Mutating a minibinder against a universal stress protein

The target, a universal stress protein from Pseudomonadota: MKMLLPLDGSESSLLAVRHAIRLVREGLDASFVLANVQEPTHLYELMMTRDAAVVEEASAAAGAHALQAGAALLAEAGIACESEVATGDPSHMLVDILERYQCDAVIMSARGAGTLRAALMGSVSEALLHASPVPVTIVKADVVTEAPASQDEDE

The starting binder, a 90-residue minibinder: GRREIIRRIRETRRQMAEVQAQGSRLLNEIYRRRARIRFIRRRGDSEEARREIERLRREIEELERQLEVLIERYAELFFRLMRLLWELAQ

Backbone model:
């Protein structure tokens, strides 16, 4: 079984990686494809540098950096993975990746989840849910409540 | 007058946004093809793989030519915008 893990470099995106590790520890026989999608380079940047290759290299490096922590977590757990960086519309590129690698499912975090709105998802997660030809698991952050006494003080 | 300058600023910004959208699409197509080339190389080195890589390279070259046209168009619009903003400030 092969599963796609979209990562954006944030700590919240690592929730999906930790969930994947937990599933493998509980008996899931799977390998993973880590994917990052970089926003298209703005033409202003290309106009100023006059070198598309330089801008492309910077984008690729940023994408590789965004995958480092997730790849490290999987390597530490002894779990096989591949990595891919793409540029473009996130949902389209993620579907392209999962088709090329023949992934069976996606695990990703819900971006921007707050304590007050369980339905708040990042635009990428929402778009991928609509576009994905395979099951998508959304991993949410712990809900932070306003009730604990330690939160009564203005600090 | 000022109303005409403001109208032309808005139109120029609209045109820049359009060119930017086209440029982003071309870059996406370039990156997809480069990713496909890397994927093929990792999976083998057959004669069919070599032909597919060459086909993708030729497609990338054409997309890069189109991108250069858009970069030049964007530069033209950028300088037009700068001139209009200068005129508005007078």
């Amino acid at each position: 079984m092969k599963m796609l893990l979209p990562l954006d470099g944030s700590e919240s995106s690592l929730l999906a990686v930790r969930h994947a590790i937990r599933l493998v520890r509980e008996g899931l026989d799977a390998s993973f494809v880590l994917a990052n999608v970089q926003e298209p380079t703005h033409l202003y940047e290309l106009m100023m540098t006059r070198d598309a290759a330089v801008v492309e290299e910077a984008s690729a490096a940023a994408g590789a950096h965004a995958l480092q922590a997730g790849a490290a977590l999987l390597a530490e757990a002894g779990i096989a993975c591949e990595s891919e960086v793409a540029t473009g519309d996130p949902s389209h590129m993620l579907v392209d990746i999962l088709e090329r690698y023949q992934c069976d499912a996606v695990i990703m975090s819900a971006r921007g989840a707050g304590t007050l709105r369980a339905a708040l998802m990042g635009s990428v997660s929402e778009a991928l849910l609509h576009a994905s030809p395979v099951p998508v698991t959304i991993v949410k952050a712990d809900v932070v409540t306003e009730a604990p006494a330690s939160q009564d003080e203005d600090e | 007058g000022r109303r005409e300058i403001i109208r032309r600023i808005r139109e120029t910004r609209r045109q820049m946004a359009e060119v930017q959208a086209q440029g982003s699409r071309l870059l996406n197509e370039i990156y997809r093809r480069r990713a496909r080339i890397r994927f093929i190389r990792r999976r083998g080195d057959s004669e069919e793989a070599r032909r597919e890589i060459e086909r993708l390279r030729r497609e990338i070259e054409e997309l890069e030519r189109q991108l250069e046209v858009l970069i030049e168009r964007y530069a033209e619009l950028f300088f037009r915008l700068m001139r209009l903003l200068w005129e508005l400030a007078q």

The target site combines an exposed, largely hydrophobic stretch from Thr41 to Met47 with a charged surface that includes Glu56, Glu82, Glu84 and Arg100. The binder meets it with two helices. Every structure and outcome here is a computed prediction, not a measurement. All mutations are in the binder, and each mutant is made from and compared with the best design so far, the template.

What does p.Arg25Pro with p.Arg36His do to the interaction with the target?

Result: The predicted interaction tightens greatly, and this mutant becomes the template. Both positions are in the first helix. His36 rests against target Arg100, which Arg36 only grazed, perhaps because like charges repel. Binder Tyr31 also gains contacts with target Thr41 and Ala52. Position 25 has no lasting contact either way, and neither mutation can be credited alone.

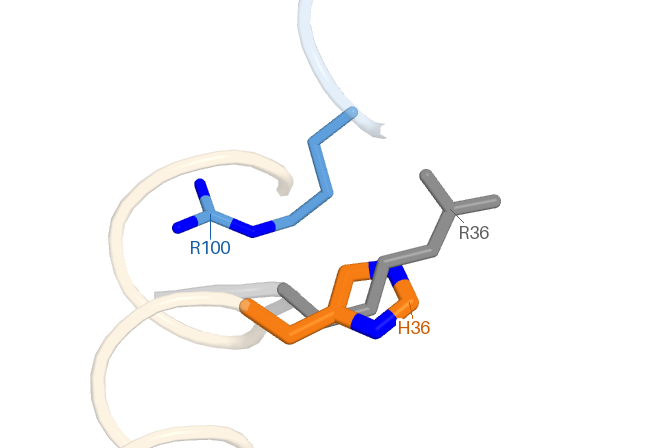
The p.Arg36His mutation beside target Arg100, with the old side chain gray, the new one orange and target residues blue. Dashes in these pictures mark polar contacts in a single prediction; the description keeps to bonds found in a majority of the models.

Does p.Leu27Ile compromise recognition of the target?

Result: Yes, predicted recognition suffers. Either side chain at this first-helix position packs against target Thr41 and Leu46, but binder Asn28 and Tyr31 lose backbone hydrogen bonds to target Asp89 and Ala52, respectively. Isoleucine's branch near the backbone may shift the helix.

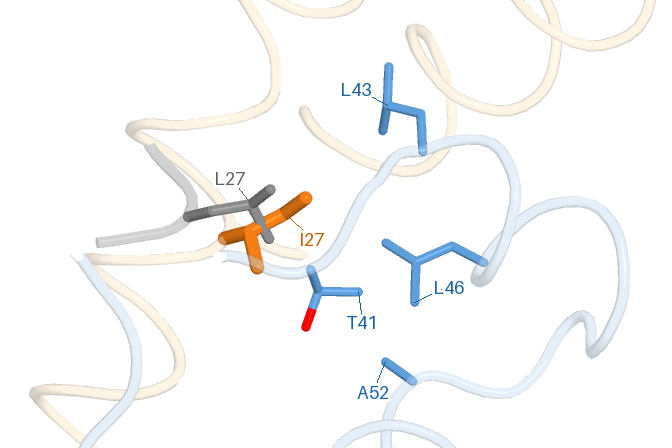
The p.Leu27Ile mutation with target Thr41, Leu43, Leu46 and Ala52.

How does the mutant with p.Tyr31Phe and p.Arg42Glu fare against the template?

Result: It fares about equally in the prediction, so the template stays. In the first helix, Phe31 lacks tyrosine's hydrogen bonds but still lies against target Ala52, Glu56 and Thr87. Glu42 gives up arginine's bonds to target Glu84 and Tyr101, while removing a positive charge near target Arg100. These polar contacts appear dispensable, at least in this combination.

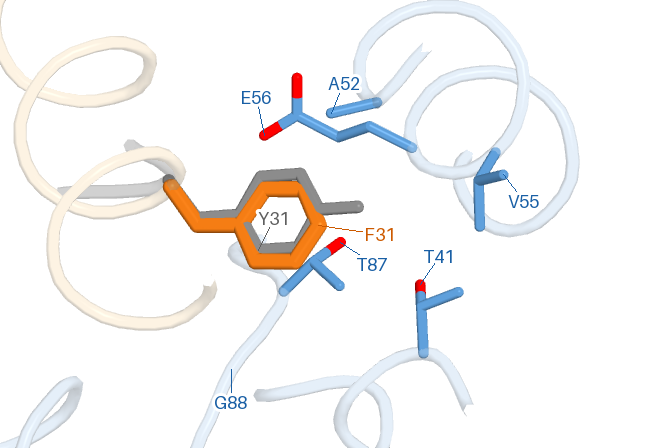
The p.Tyr31Phe mutation with target Thr41, Ala52, Glu56 and Thr87.

Is the p.Ala35Gly mutant worse at binding than the template?

Result: Yes, it is predicted to be worse. Ala35 only brushes target Glu84 and Arg100, yet with glycine, binder Tyr31 and Arg34 lose hold of target Ala52 and Ala53. Glycine probably loosens the first helix, which carries them.

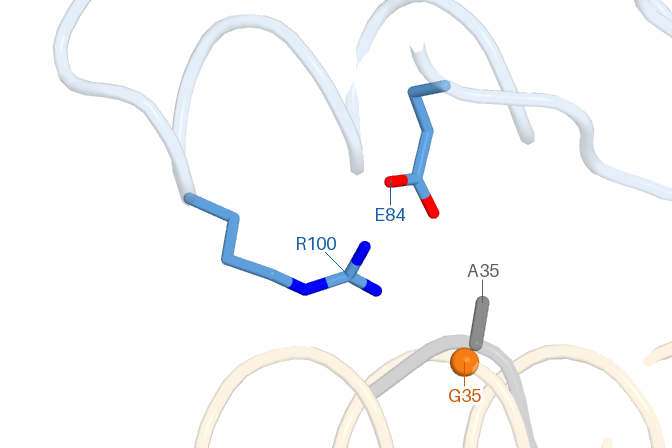
The p.Ala35Gly mutation near target Glu84 and Arg100.

Do p.Arg43Asn and p.Leu67Ile make this a weaker binder?

Result: Yes, a much weaker one, as modelled. Neutral Asn43, in the first helix, loses arginine's salt bridge to target Glu82. Ile67, in the second, hardly reaches target Leu46, where leucine packed. Either loss could be responsible.

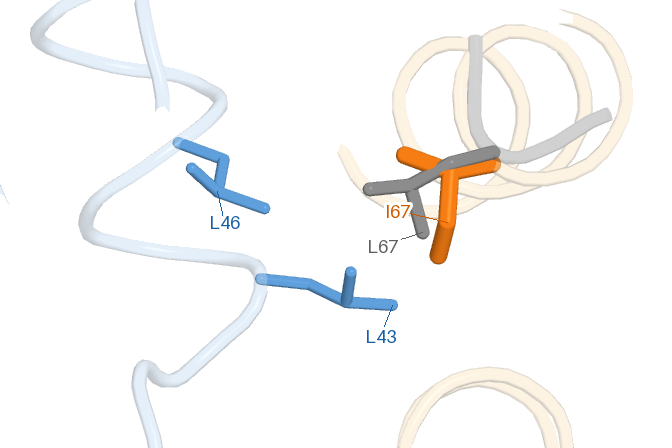
The p.Leu67Ile mutation with target Leu43 and Leu46.

What does p.Arg43Lys do to the interaction?

Result: Nothing notable; the predicted interaction holds, and the template stays. Lysine keeps the salt bridge to target Glu82 and avoids arginine's close approach to target Lys2. Either long, positive side chain seems to serve.

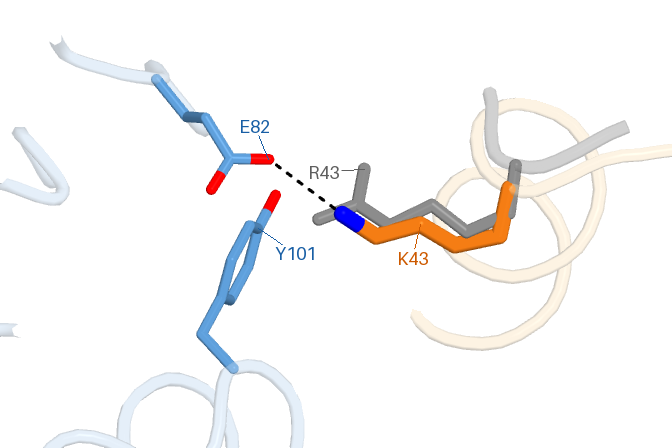
The p.Arg43Lys mutation with target Glu82 and Tyr101.

Do p.Arg38Leu and p.Arg42Tyr compromise recognition?

Result: Yes, severely, according to the prediction. In the first helix, Arg38 paired with target Glu56 and bonded to the backbone of target Val85, while Arg42 engaged target Glu84 and Tyr101. Neither replacement makes a lasting contact. Since an earlier mutant tolerates losing Arg42, Arg38 is the likelier cause, though it is not tested alone.

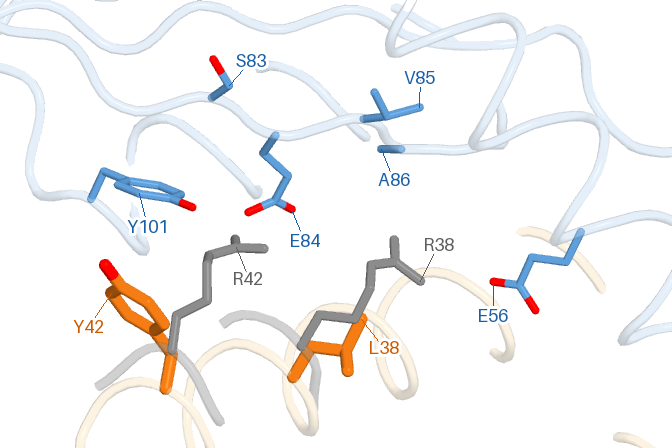
The p.Arg38Leu and p.Arg42Tyr mutations with target Glu56, Glu84, Val85 and Tyr101.

How does the mutant with p.Leu27Ile and p.Glu72Asp fare against the template?

Result: It fares better in the prediction and becomes the template, with both mutations kept. Ile27 packs on target Thr41 and Leu46 as leucine did. In the second helix, Asp72 forms a salt bridge with target Arg50, which the longer glutamate only skimmed. Because p.Leu27Ile alone is unfavorable, the gain probably comes from this better-placed charge.

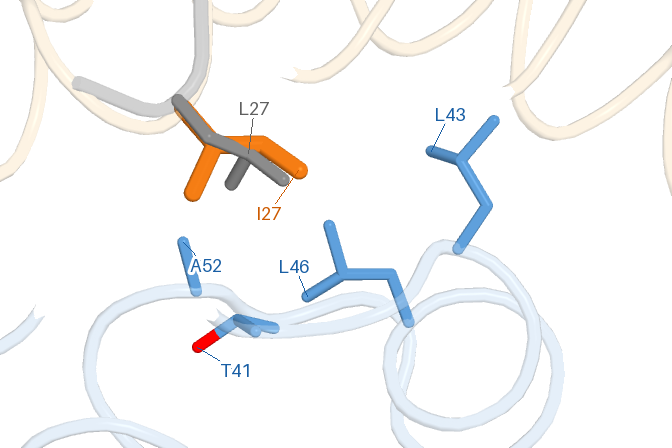
The p.Leu27Ile mutation with target Thr41, Leu43, Leu46 and Ala52.

Is the mutant with p.Ala35Gly and p.Glu47Ala worse at binding?

Result: Yes, far worse, as computed. Binder position 47, in the second helix, has no steady contact before or after. Gly35 grazes the same residues as alanine, but binder Tyr31 stops packing on target Ala52, and binder Arg34 loses its salt bridge to target Glu57.

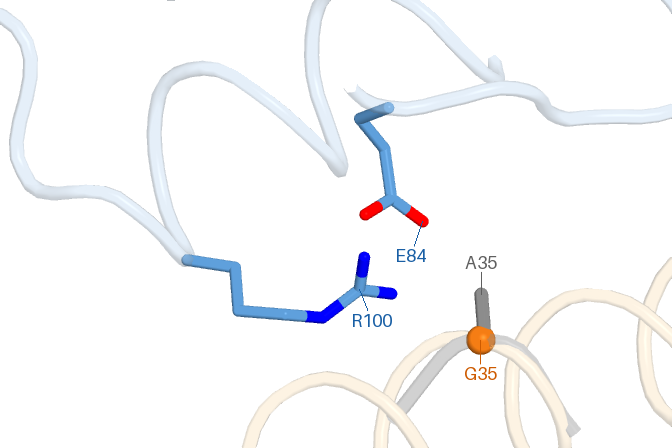
The p.Ala35Gly mutation near target Glu84 and Arg100.

Does p.Ala35Gly alone make the present template a weaker binder?

Result: Yes, a much weaker predicted binder. The same contacts disappear, along with the packing of binder Arg34 on target Ala53. Glycine thus suffices for a large loss without p.Glu47Ala, again suggesting that alanine supports its neighbors.

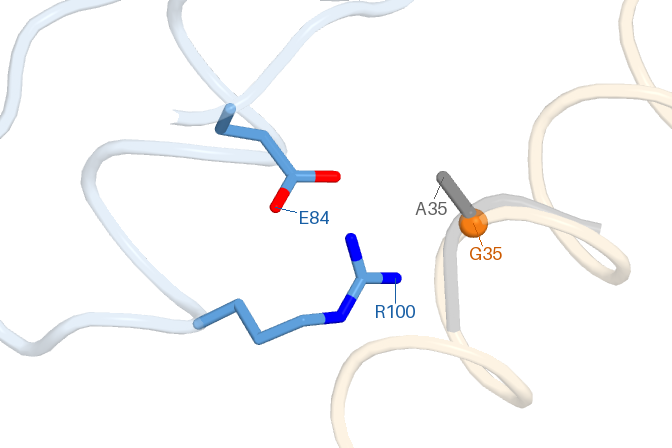
The p.Ala35Gly mutation alone, near target Glu84 and Arg100.

What does p.Val69Pro do to the interaction?

Result: It tightens the predicted interaction, and this mutant becomes the template. Neither valine nor proline at this second-helix position holds a contact with the target, so the contacts do not explain the gain.

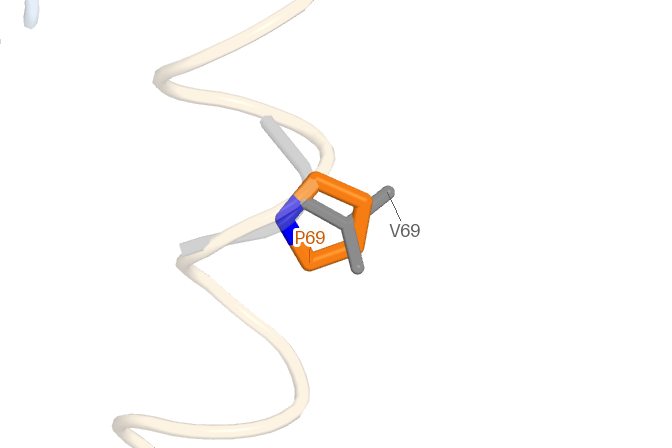
The p.Val69Pro mutation, with no target residue close enough to be drawn.

Do p.Val19Ile and p.Tyr74Thr compromise recognition?

Result: Yes, predicted recognition falls sharply. Ile19, in the first helix, packs on target Leu43, which valine scarcely reached, but binder Gln20 stops packing there. In the second helix, Tyr74 spanned target His42, Leu43 and Tyr44, and the small threonine misses His42. Losing the broad ring may matter, though the effects are not separated.

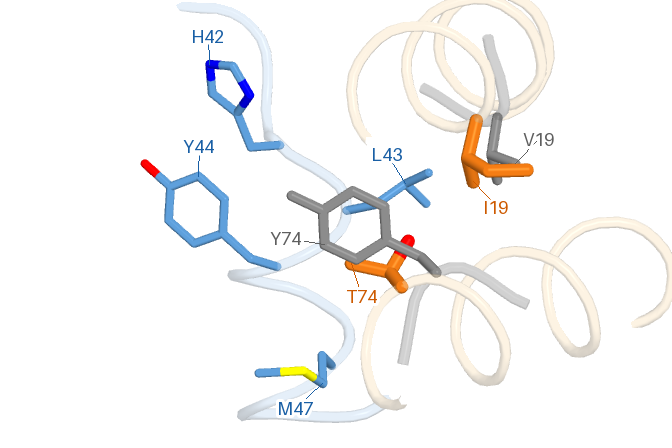
The p.Tyr74Thr and p.Val19Ile mutations with target His42, Leu43, Tyr44 and Met47.

How does the mutant with p.Tyr31Leu and p.Ala75Ile fare against the template?

Result: It fares far worse in the prediction. Leu31 keeps target Glu56 and Thr87 but loses Thr41 and Ala52. In the second helix, Ala75 sat against target Met47, whereas the bulkier isoleucine only brushes Met48 and Arg50. Binder Gln20 also loses its hydrogen bonds. A missing ring, crowding or both could be the cause.

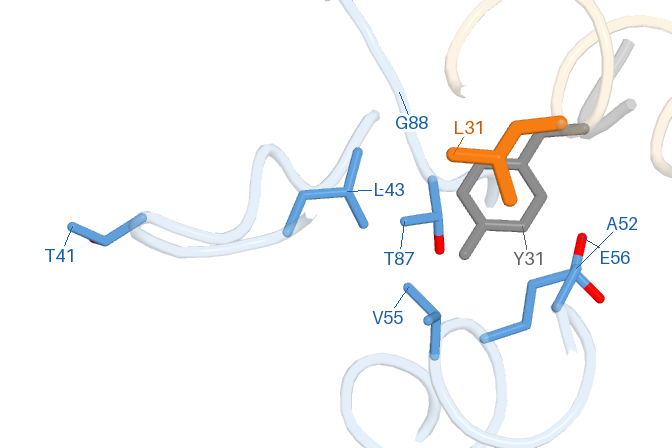
The p.Tyr31Leu mutation with target Thr41, Ala52, Glu56 and Thr87.

Is the p.Ala35Pro mutant worse at binding?

Result: Yes, it is predicted to be far worse. Proline itself makes only glancing contact, but binder Arg34 loses its salt bridges to target Glu56 and Glu57, and binder Asn28 its bond to target Asp89. Like glycine, proline favors a helix less than alanine does, and this stretch seems sensitive to that.

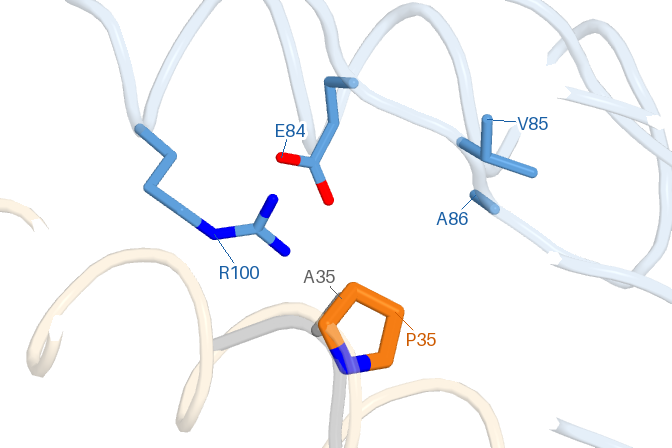
The p.Ala35Pro mutation near target Glu84, Val85, Ala86 and Arg100.

Do p.Arg32His and p.Tyr74Met make this a weaker binder?

Result: Yes, a far weaker one in the prediction. In the template, Arg32 in the first helix lies against target Met93 and pairs with target Asp96, while Tyr74 covers target His42 to Tyr44. The mutant cannot be placed reliably on the target, so its contacts cannot explain the loss.

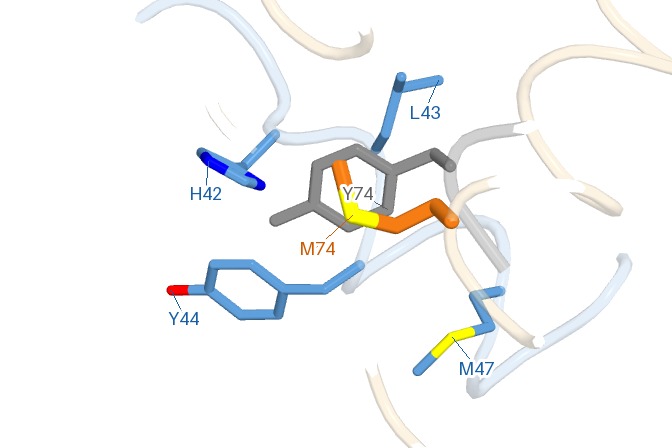
The p.Tyr74Met mutation with target His42, Leu43, Tyr44 and Met47.

What does p.Arg42Leu with p.Ile71Tyr do to the interaction?

Result: It loosens the predicted interaction. Leu42 drops arginine's bonds to target Glu84 and Tyr101. In the second helix, Tyr71 keeps target Met47 and Arg50 and adds a backbone hydrogen bond to the latter, but loses Leu46. Binder Gln20 also leaves target His42. The larger ring may displace its neighbors, though it is not tested alone.

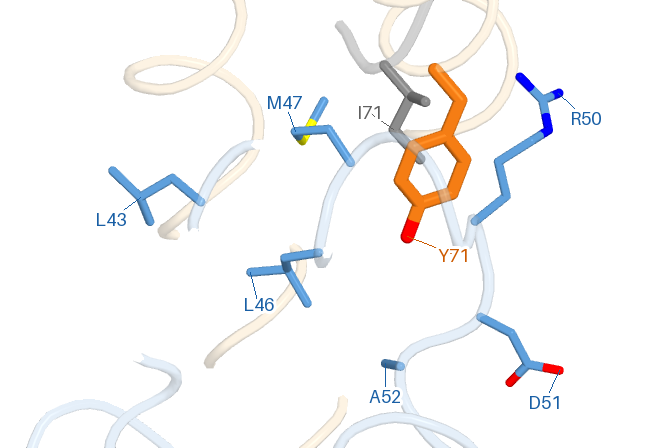
The p.Ile71Tyr mutation with target Leu46, Met47 and Arg50.

The best design carries p.Arg25Pro, p.Leu27Ile, p.Arg36His, p.Val69Pro and p.Glu72Asp. It is predicted to bind far better than the start, with a confidently modelled interface.

Its sequence: GRREIIRRIRETRRQMAEVQAQGSPLINEIYRRRAHIRFIRRRGDSEEARREIERLRREIEELERQLEPLIDRYAELFFRLMRLLWELAQ

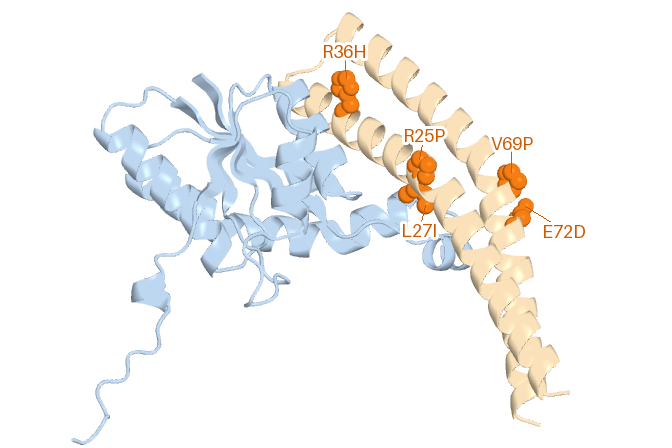
The final complex, with the target pale blue, the binder pale orange and side chains that differ from the start as orange spheres.

Against the target's Thr41 to Met47 stretch, the predictions favor a close fit: aliphatic side chains at binder positions 27, 67 and 71, aromatic rings at 31, 74 and 78, a small Ala75, and Gln20 for hydrogen bonding. Several of these preferences rest on paired mutations, and Gln20 and Phe78 are never varied.

Elsewhere they favor complementary charge: binder Arg32, Arg34 and Arg38 facing target Asp96, Glu57 and Glu56, arginine or lysine at 43 facing target Glu82, and Asp72 facing target Arg50. Binder His36 and Phe39 lie against target Arg100, while Arg42 appears more negotiable. The clearest thing to avoid is glycine or proline at binder position 35, even though prolines at 25 and 69 are retained. The predictions also caution against losing the rings at 31 and 74, adding bulk at 71 or 75, and removing the positive charge at 38 or 43.